The target is a nucleotidyltransferase domain-containing protein from Clostridia.

Target sequence: MAVTSLQEIRKTINSICQDDRINRIVLFGSYARGSEDDHSDIDLFIDSDRQITGFDYFELKACFEDALGCEIDLVSDVDLIPYSRIENEIRTTGVTVYER

Starting minibinder: PLSEAEVRRIQRRKVRKLRRTYDRRMARYYAKMATSSPEEIEALRAEGDRLFRELVARNHALIRATARQ

Structure prediction before any mutation:
Amino acid sequence: MAVTSLQEIRKTINSICQDDRINRIVLFGSYARGSEDDHSDIDLFIDSDRQITGFDYFELKACFEDALGCEIDLVSDVDLIPYSRIENEIRTTGVTVYER
Amino acid sequence: PLSEAEVRRIQRRKVRKLRRTYDRRMARYYAKMATSSPEEIEALRAEGDRLFRELVARNHALIRATARQ
């Protein structure tokens, strides 16, 4: 079963985030809009000044998935295309759930 | 023509599917690390770095392909 609320996601992310390279994590998508269902992925954006890349990206994603108990869609600032639909969604609907 | 919301959903579905493919490939590396030497771990991390660059490139190609709709 997916983690069900914004408050639970915020609590979990804050409890496990230990990487000093992370400036902030933004929740977006259905969970941020309040339109999620039992099958929705948790959509997260990571701002790390492009420092978290490569293997580290996959490792962090796995860590968050383990802690949240479900699959996530992790958007890296390295992967984000300026002016894309995803960038607009993060900017207009995103909710910061972690900030260093 | 598809609505903005429909394009967004299609794009997100394709990107998620692509990322899951890479998660499966990475799972083999995680399993190997538990019994690996420091040199072997370094090689596995280098393979992960290559997979990430590939994922980013393929993700960007998917985004361009769906933007034309």

Every structure and every effect on binding described here comes from computation, not from experiment.

## Step 1: Asp23, Leu51 and Phe52

The first step swaps the binder's aspartate 23 to phenylalanine, leucine 51 to isoleucine and phenylalanine 52 to lysine. The variant ranks far lower than the starting design and has no reliable binding pose. In the starting design, Phe52 rests against the target's Thr53, Gly54, Tyr57, Phe58 and Val78, Leu51 also meets Phe58, and Asp23 forms a salt bridge with the target's Lys61. A charged lysine plausibly suits that largely nonpolar patch poorly, though the swaps cannot be judged separately.

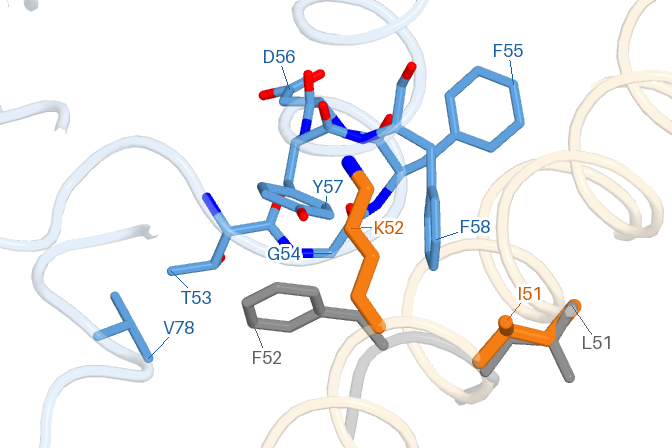
Phenylalanine 52 to lysine and leucine 51 to isoleucine, laid onto the earlier pose near target Tyr57, Phe58 and Val78, with old side chains gray, new ones orange and target residues blue. Here and below, any dashes link polar atoms that lie close in one sampled model; some don't hold up in repeat predictions, and the text doesn't count them.

## Step 2: Arg8, Phe52 and Val56

Changing arginine 8 to glutamine, phenylalanine 52 to histidine and valine 56 to histidine gives a variant that underperforms badly in silico. Its placement is uncertain. Removing Arg8 should ease repulsion from the target's Arg33, but the other swaps put polar rings at the Phe52 patch and where Val56 touches the target's Asp79. Which change is responsible is unclear.

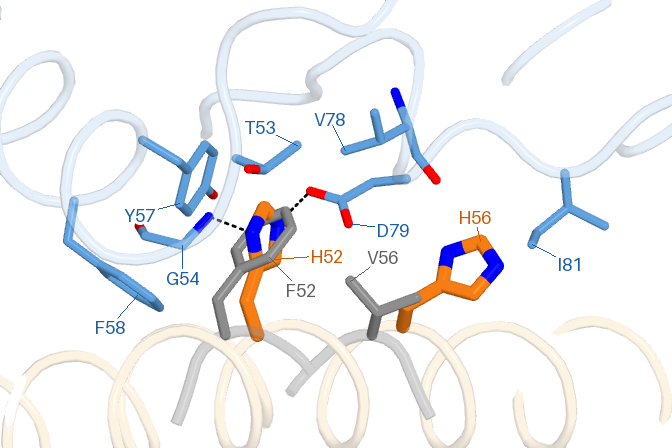
Phenylalanine 52 and valine 56 to histidine, beside target Tyr57, Val78 and Asp79.

## Step 3: Arg16, Met26 and Ala67

Arginine 16 to glutamine, methionine 26 to isoleucine and alanine 67 to leucine together rank much lower, with no dependable pose. Arg16 ordinarily pairs with the target's Asp41, Asp43 and Asp73, an acidic cluster whose charge glutamine cannot offset. That loss is a likely contributor, although Met26 also lies against the target's Phe55 and Phe58. Ala67 only grazes the target's Arg85.

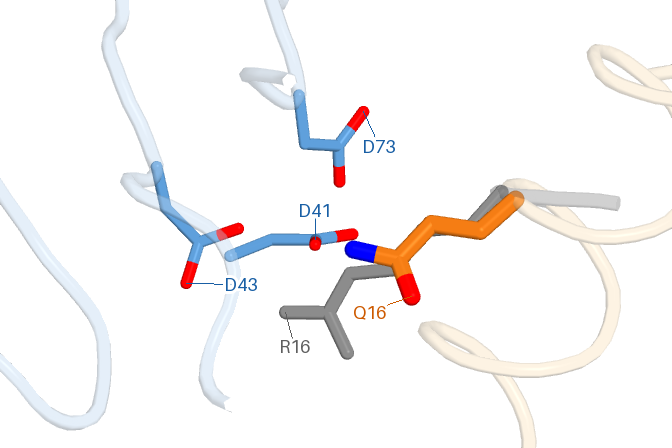
Arginine 16 to glutamine, laid onto the earlier pose by target Asp41, Asp43 and Asp73.

## Step 4: Tyr30, Asp49 and Asn59

This step takes tyrosine 30 to histidine, aspartate 49 to serine and asparagine 59 to histidine. The ranking falls steeply, and the complex is poorly defined. Tyr30 covers the target's Phe55 and Phe58, Asp49 hydrogen-bonds to the backbone of Phe55, and Asn59 bonds to the target's Asp79. A smaller ring and a shorter polar side chain may together loosen the hold around Phe55.

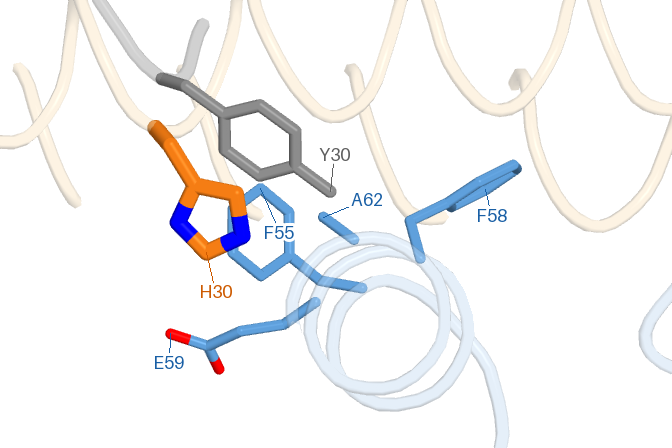
Tyrosine 30 to histidine, laid onto the earlier pose by target Phe55, Phe58 and Glu59.

## Step 5: Gln11, Tyr29 and Gly48

With glutamine 11 to tryptophan, tyrosine 29 to leucine and glycine 48 to isoleucine, the variant ranks about level with the starting design, which is retained. Ile48 reaches the target's Phe55, which glycine only brushes, and Trp11 leans on the target's Arg85 and Ile86. However, the binder's Glu4 and Val7 lose Arg85, and its Arg12 loses Ile86, so gains and losses may cancel. Position 29 has no lasting contact either way.

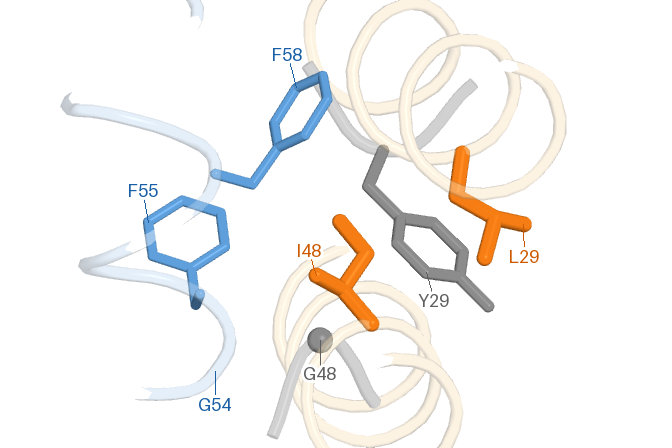
Glycine 48 to isoleucine and tyrosine 29 to leucine, with target Gly54, Phe55 and Phe58.

## Step 6: Arg16, Tyr30 and His60

The swaps are arginine 16 to glutamate, tyrosine 30 to leucine and histidine 60 to asparagine. The result ranks far lower and cannot be docked with confidence. Glutamate would bring negative charge to the target's aspartate cluster, making repulsion a reasonable suspect. The variant also gives up the Tyr30 ring and alters His60, which touches the target's Ile81 and bonds to the backbone of its Asp79.

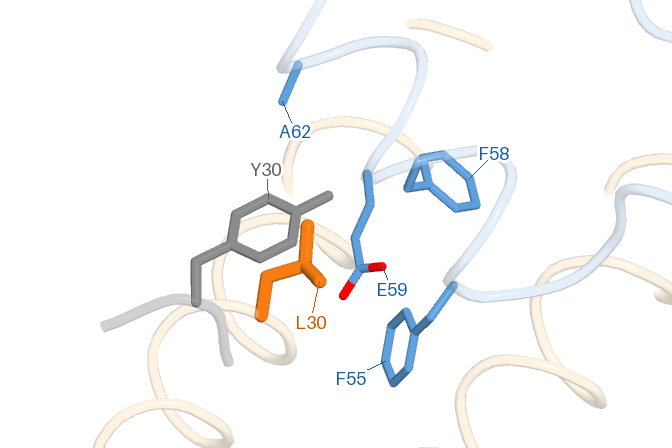
Tyrosine 30 to leucine, beside target Phe55, Phe58 and Glu59.

## Step 7: Met26, Tyr30 and Arg45

A variant carrying methionine 26 to phenylalanine, tyrosine 30 to histidine and arginine 45 to tyrosine underperforms heavily in silico, without a settled pose. All three original residues contact the target's Phe55, and Arg45 also forms salt bridges with its Asp56 and Glu59. Rings alone evidently do not satisfy this aromatic surface; their shape and the lost charge may both matter.

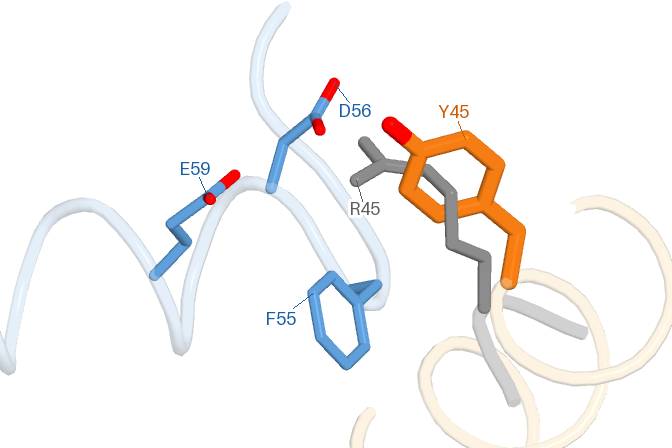
Arginine 45 to tyrosine, laid onto the earlier pose by target Phe55, Asp56 and Glu59.

## Step 8: Gly48 and Phe52

Pairing glycine 48 to isoleucine with phenylalanine 52 to histidine outperforms the starting design in silico, and this variant becomes the working design. Ile48 again meets the target's Phe55. His52 keeps the contacts with the target's Thr53, Gly54 and Tyr57, gives up Phe58 and Val78, and adds a hydrogen bond to the Gly54 backbone, which phenylalanine's ring cannot make.

Elsewhere, the binder's Ala27 reaches Phe58 and its Val56 and His60 engage Val78, while Tyr22 leaves Phe58 and Arg20 loses the target's Glu71. Both swaps appeared earlier in other company without a gain, so the benefit seems to depend on the combination.

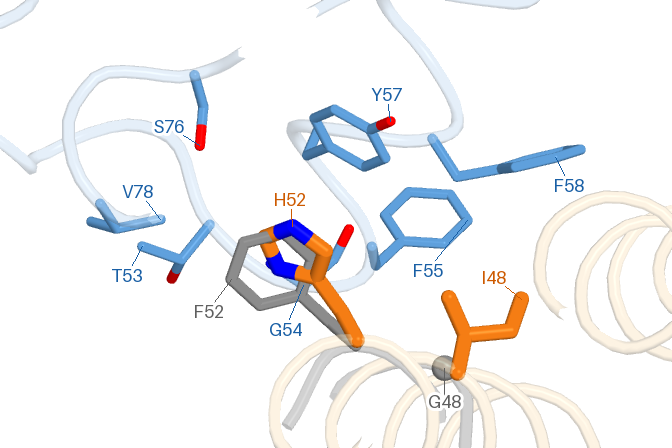
Phenylalanine 52 to histidine and glycine 48 to isoleucine, with target Thr53, Gly54, Phe55 and Tyr57.

## Step 9: Arg19, Arg20 and Ala67

Arginine 19 to lysine, arginine 20 to glutamine and alanine 67 to glutamine rank far below the working design. No trustworthy pose emerges. Arg19 bridges the target's Asp73 and Asp79, Arg20 pairs with its Asp41, and Ala67 is peripheral. Lysine keeps the charge but lacks arginine's broad hydrogen-bonding head, and glutamine is neutral, so weaker pairing with the aspartates is a plausible cause.

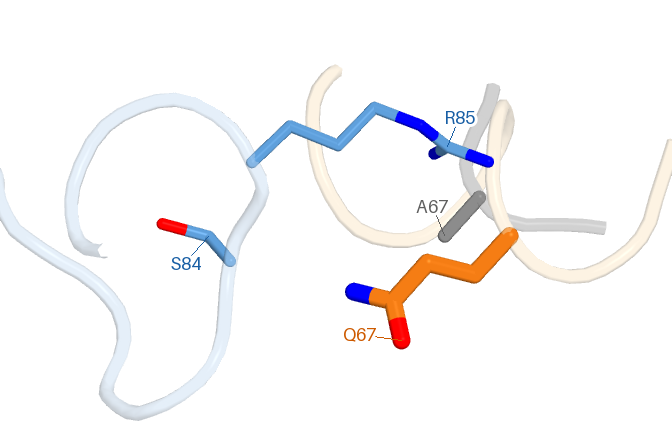
Alanine 67 to glutamine, laid onto the earlier pose by target Ser84 and Arg85.

## Step 10: Ile48, His52 and Val56

Next come isoleucine 48 to leucine, histidine 52 to tyrosine and valine 56 to tryptophan, which rank much lower and leave the binding mode unresolved. Tyrosine is unlikely to reproduce the His52 bond to the target's Gly54, and tryptophan is far bulkier than the valine beside the target's Val78. Crowding may be involved, as may a changed fit of residue 48 against Phe55.

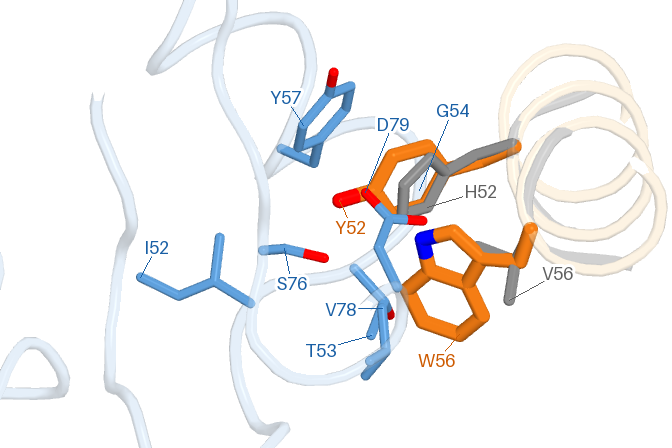
Histidine 52 to tyrosine and valine 56 to tryptophan, laid onto the earlier pose by target Gly54, Tyr57 and Val78.

## Step 11: Arg19, Asp49 and Ala67

The combination of arginine 19 to histidine, aspartate 49 to valine and alanine 67 to glutamate underperforms by a wide margin in silico. His19 hydrogen-bonds to the target's Tyr57 in place of the salt bridges to Asp73 and Asp79. Val49 loses the bond to the target's Phe55 backbone, and the binder's Ala27 and Tyr30 come away from Phe58. Glu67 gains a salt bridge and a backbone hydrogen bond with the target's Arg85, but these additions at the edge apparently cannot repay the central losses.

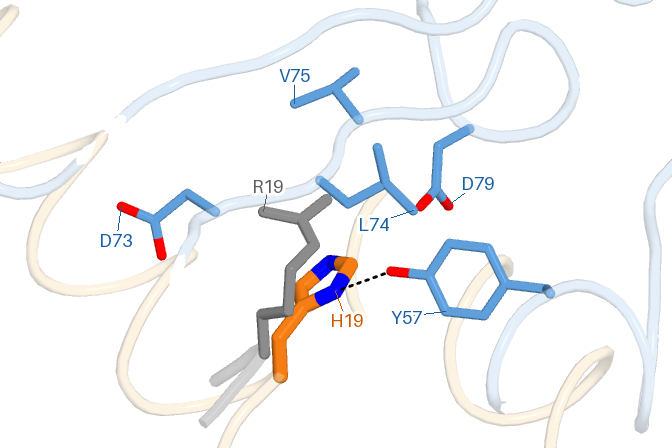
Arginine 19 to histidine, with target Tyr57, Asp73 and Asp79.

## Step 12: Glu4, Val7 and Val15

Three conservative swaps, glutamate 4 to aspartate, valine 7 to leucine and valine 15 to leucine, rank higher and are carried into the working design. The local contacts do not explain this: positions 4 and 7 lose their steady hold on the target's Arg85, and position 15 now only skims its Ile86. Elsewhere, the binder's Asn59 bonds to the target's Asp79, and the Thr66 backbone bonds to Arg85. Leucine favors helices more than valine does, which might help indirectly.

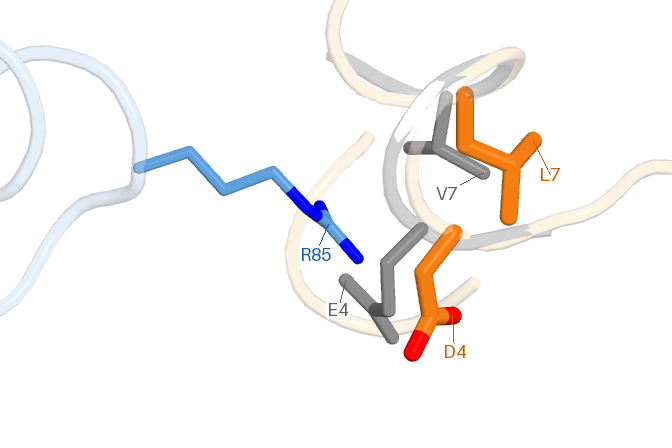
Glutamate 4 to aspartate and valine 7 to leucine, near target Arg85.

## Step 13: Tyr30 and Val56

Enlarging tyrosine 30 to tryptophan and valine 56 to tyrosine sends the ranking far lower, and the pose becomes doubtful. Tyr30 already sits against the target's Phe55 and Phe58, and Val56 against its Val78. One or both sites may lack room for more bulk.

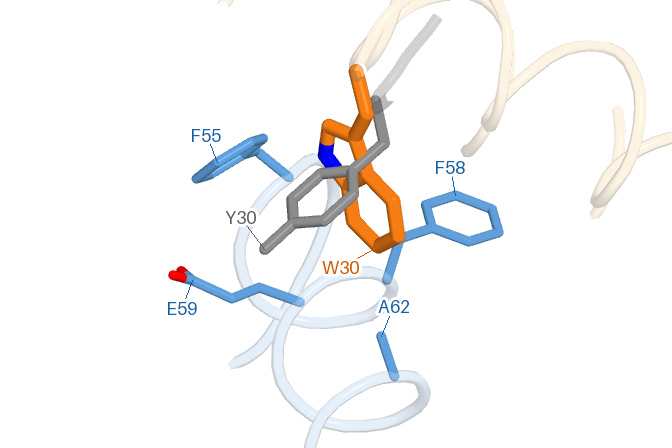
Tyrosine 30 to tryptophan, beside target Phe55 and Phe58.

## Step 14: Arg45 and His52

With arginine 45 to asparagine and histidine 52 to proline, the design underperforms severely in silico and finds no convincing placement. Asparagine is probably too short to follow Arg45 to the target's Phe55. Proline cannot make the side-chain bond to the target's Gly54 and may also kink the binder's second helix.

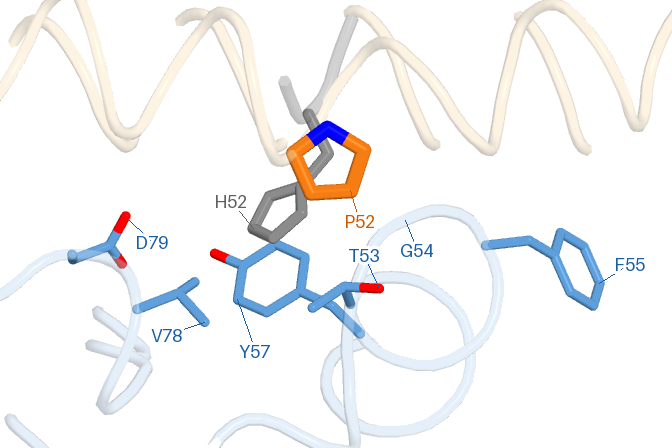
Histidine 52 to proline, laid onto the earlier pose by target Thr53, Gly54 and Tyr57.

## Step 15: Arg16 and His60

Swapping arginine 16 to phenylalanine and histidine 60 to asparagine ranks lower. Phe16 lies against the target's Asp41 and Asp73 but cannot form salt bridges, and the binder's Arg20 loses its own bridge to Asp41. Asn60 keeps the target's Ile81 while losing Asp79 and the bond to the Val78 backbone. Both sites stay in contact, so the missing polar interactions are the likely cost.

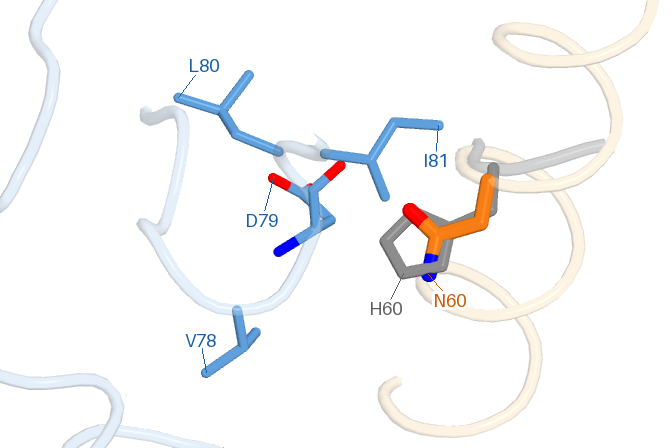
Histidine 60 to asparagine, with target Val78, Asp79 and Ile81.

## Step 16: Ile48, Leu55 and Ile63

Isoleucine 48 to leucine, leucine 55 to serine and isoleucine 63 to alanine produce a far lower ranking and no credible pose. Ile48 contacts the target's Phe55, and Ile63 its Ile81, which alanine may not reach. Leu55 has no persistent target contact in the working design, but serine there could weaken the binder's own fold.

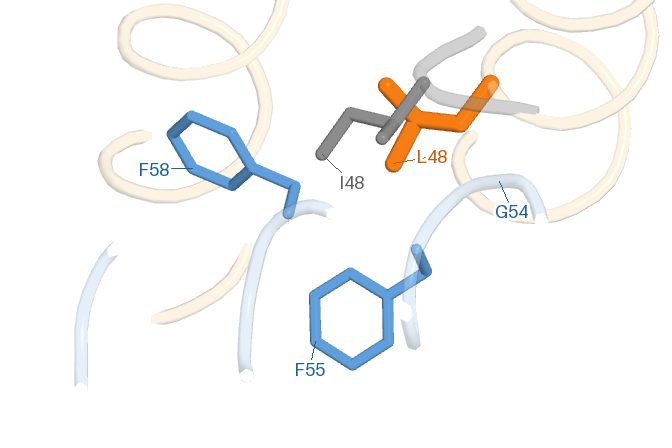
Isoleucine 48 to leucine, beside target Gly54, Phe55 and Phe58.

## Step 17: Gln11, Asp23 and Asn59

The variant with glutamine 11 to glutamate, aspartate 23 to serine and asparagine 59 to valine outperforms the working design in silico and replaces it. Ser23 holds the target's Lys61 through a hydrogen bond instead of a salt bridge. Val59 trades a hydrogen bond for close contact with the target's Asp79, which the binder's Val56 now touches too. Glu11, like glutamine, only brushes the target's Arg85 and Ile86. Less negative charge at position 23 and a snugger fit at Asp79 may help, but no swap is tested alone.

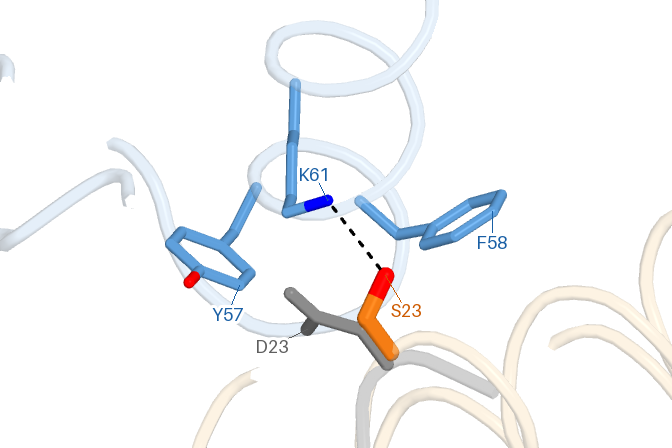
Aspartate 23 to serine, with target Tyr57, Phe58 and Lys61.

## Step 18: Arg12, Ile48 and His52

Changing arginine 12 to lysine, isoleucine 48 to methionine and histidine 52 to valine ranks far lower, with the binder's position left uncertain. Arg12 lies against the target's Phe28 and Ile86 while bridging its Asp43 and Glu89, a double role that lysine may fill poorly. Valine forfeits the side-chain bond to the target's Gly54, and flexible methionine may fit Phe55 differently.

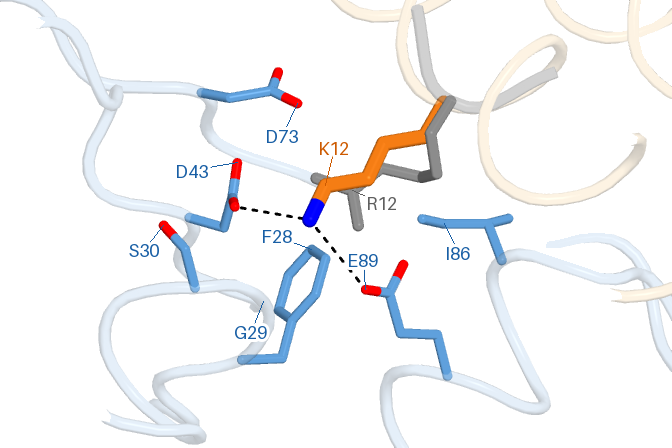
Arginine 12 to lysine, among target Phe28, Asp43, Ile86 and Glu89.

## Step 19: Glu11 and Arg64

Glutamate 11 to glutamine, together with arginine 64 to serine, underperforms sharply in silico and yields no secure pose. Earlier working designs tolerate Gln11, which is at the fringe of the interface. Suspicion therefore leans toward the loss of Arg64, whose long side chain rests on the target's Ile81, though this pair does not prove it.

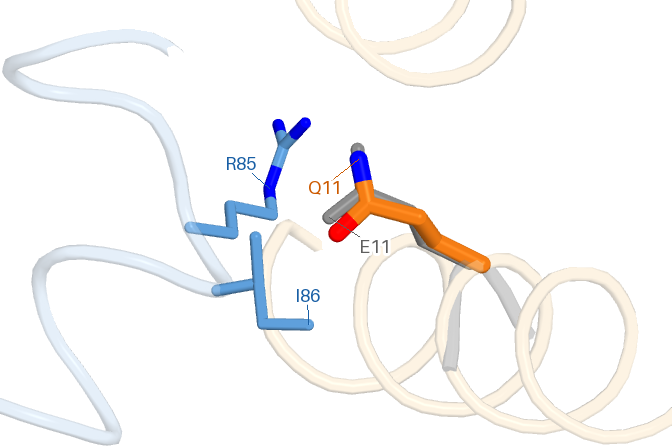
Glutamate 11 to glutamine, laid onto the earlier pose by target Arg85 and Ile86.

## The resulting design

The best design is the one from step 17, which also carries the swaps of steps 8 and 12. It ranks far higher than the start, and its interface is predicted with confidence. In this model, Asp4 and Leu7 do contact the target's Arg85, suggesting that those edge contacts come and go.

Final sequence: PLSDAELRRIERRKLRKLRRTYSRRMARYYAKMATSSPEEIEALRAEIDRLHRELVARVHALIRATARQ

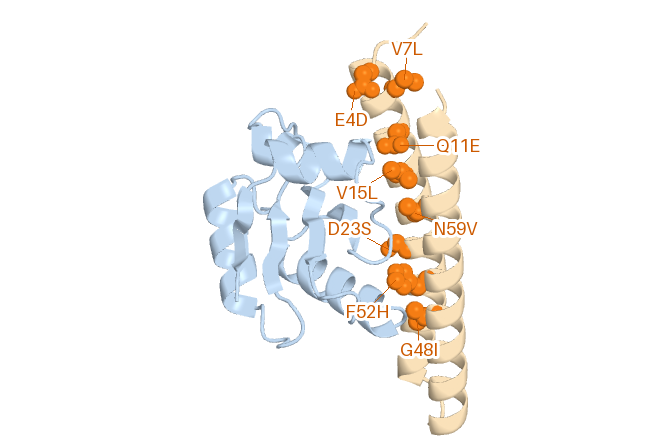
The final complex, with the target pale blue, the binder pale orange and side chains that differ from the start as orange spheres.

## What this target wants

The predictions favor arginines along the binder's first helix, at positions 12, 16, 19 and 20, facing the target's Asp41, Asp43, Glu71, Asp73, Asp79 and Glu89. They also favor close nonpolar cover for the target's Phe55 and Phe58, supplied by Met26, Ala27, Tyr30, Met33, Ile48 and the long side chain of Arg45.

Along the second helix, the favored design bonds to exposed target backbone through Asp49, His52 and His60. Compact valines at 56 and 59 fit the target's loop at Val78 and Asp79, while Ile63 and Arg64 cover its Ile81. On the first helix, a small polar serine at 23 is enough to engage the target's Lys61.

The predictions argue against replacing the central arginines, even with lysine, against exchanging Tyr30, against large rings at 56, and against lysine, tyrosine, proline or valine at 52. Extra contacts near the target's Arg85 do not appear to make up for losses in the center. Because every swap is made alongside others, these preferences are firmer as a pattern than for any single residue.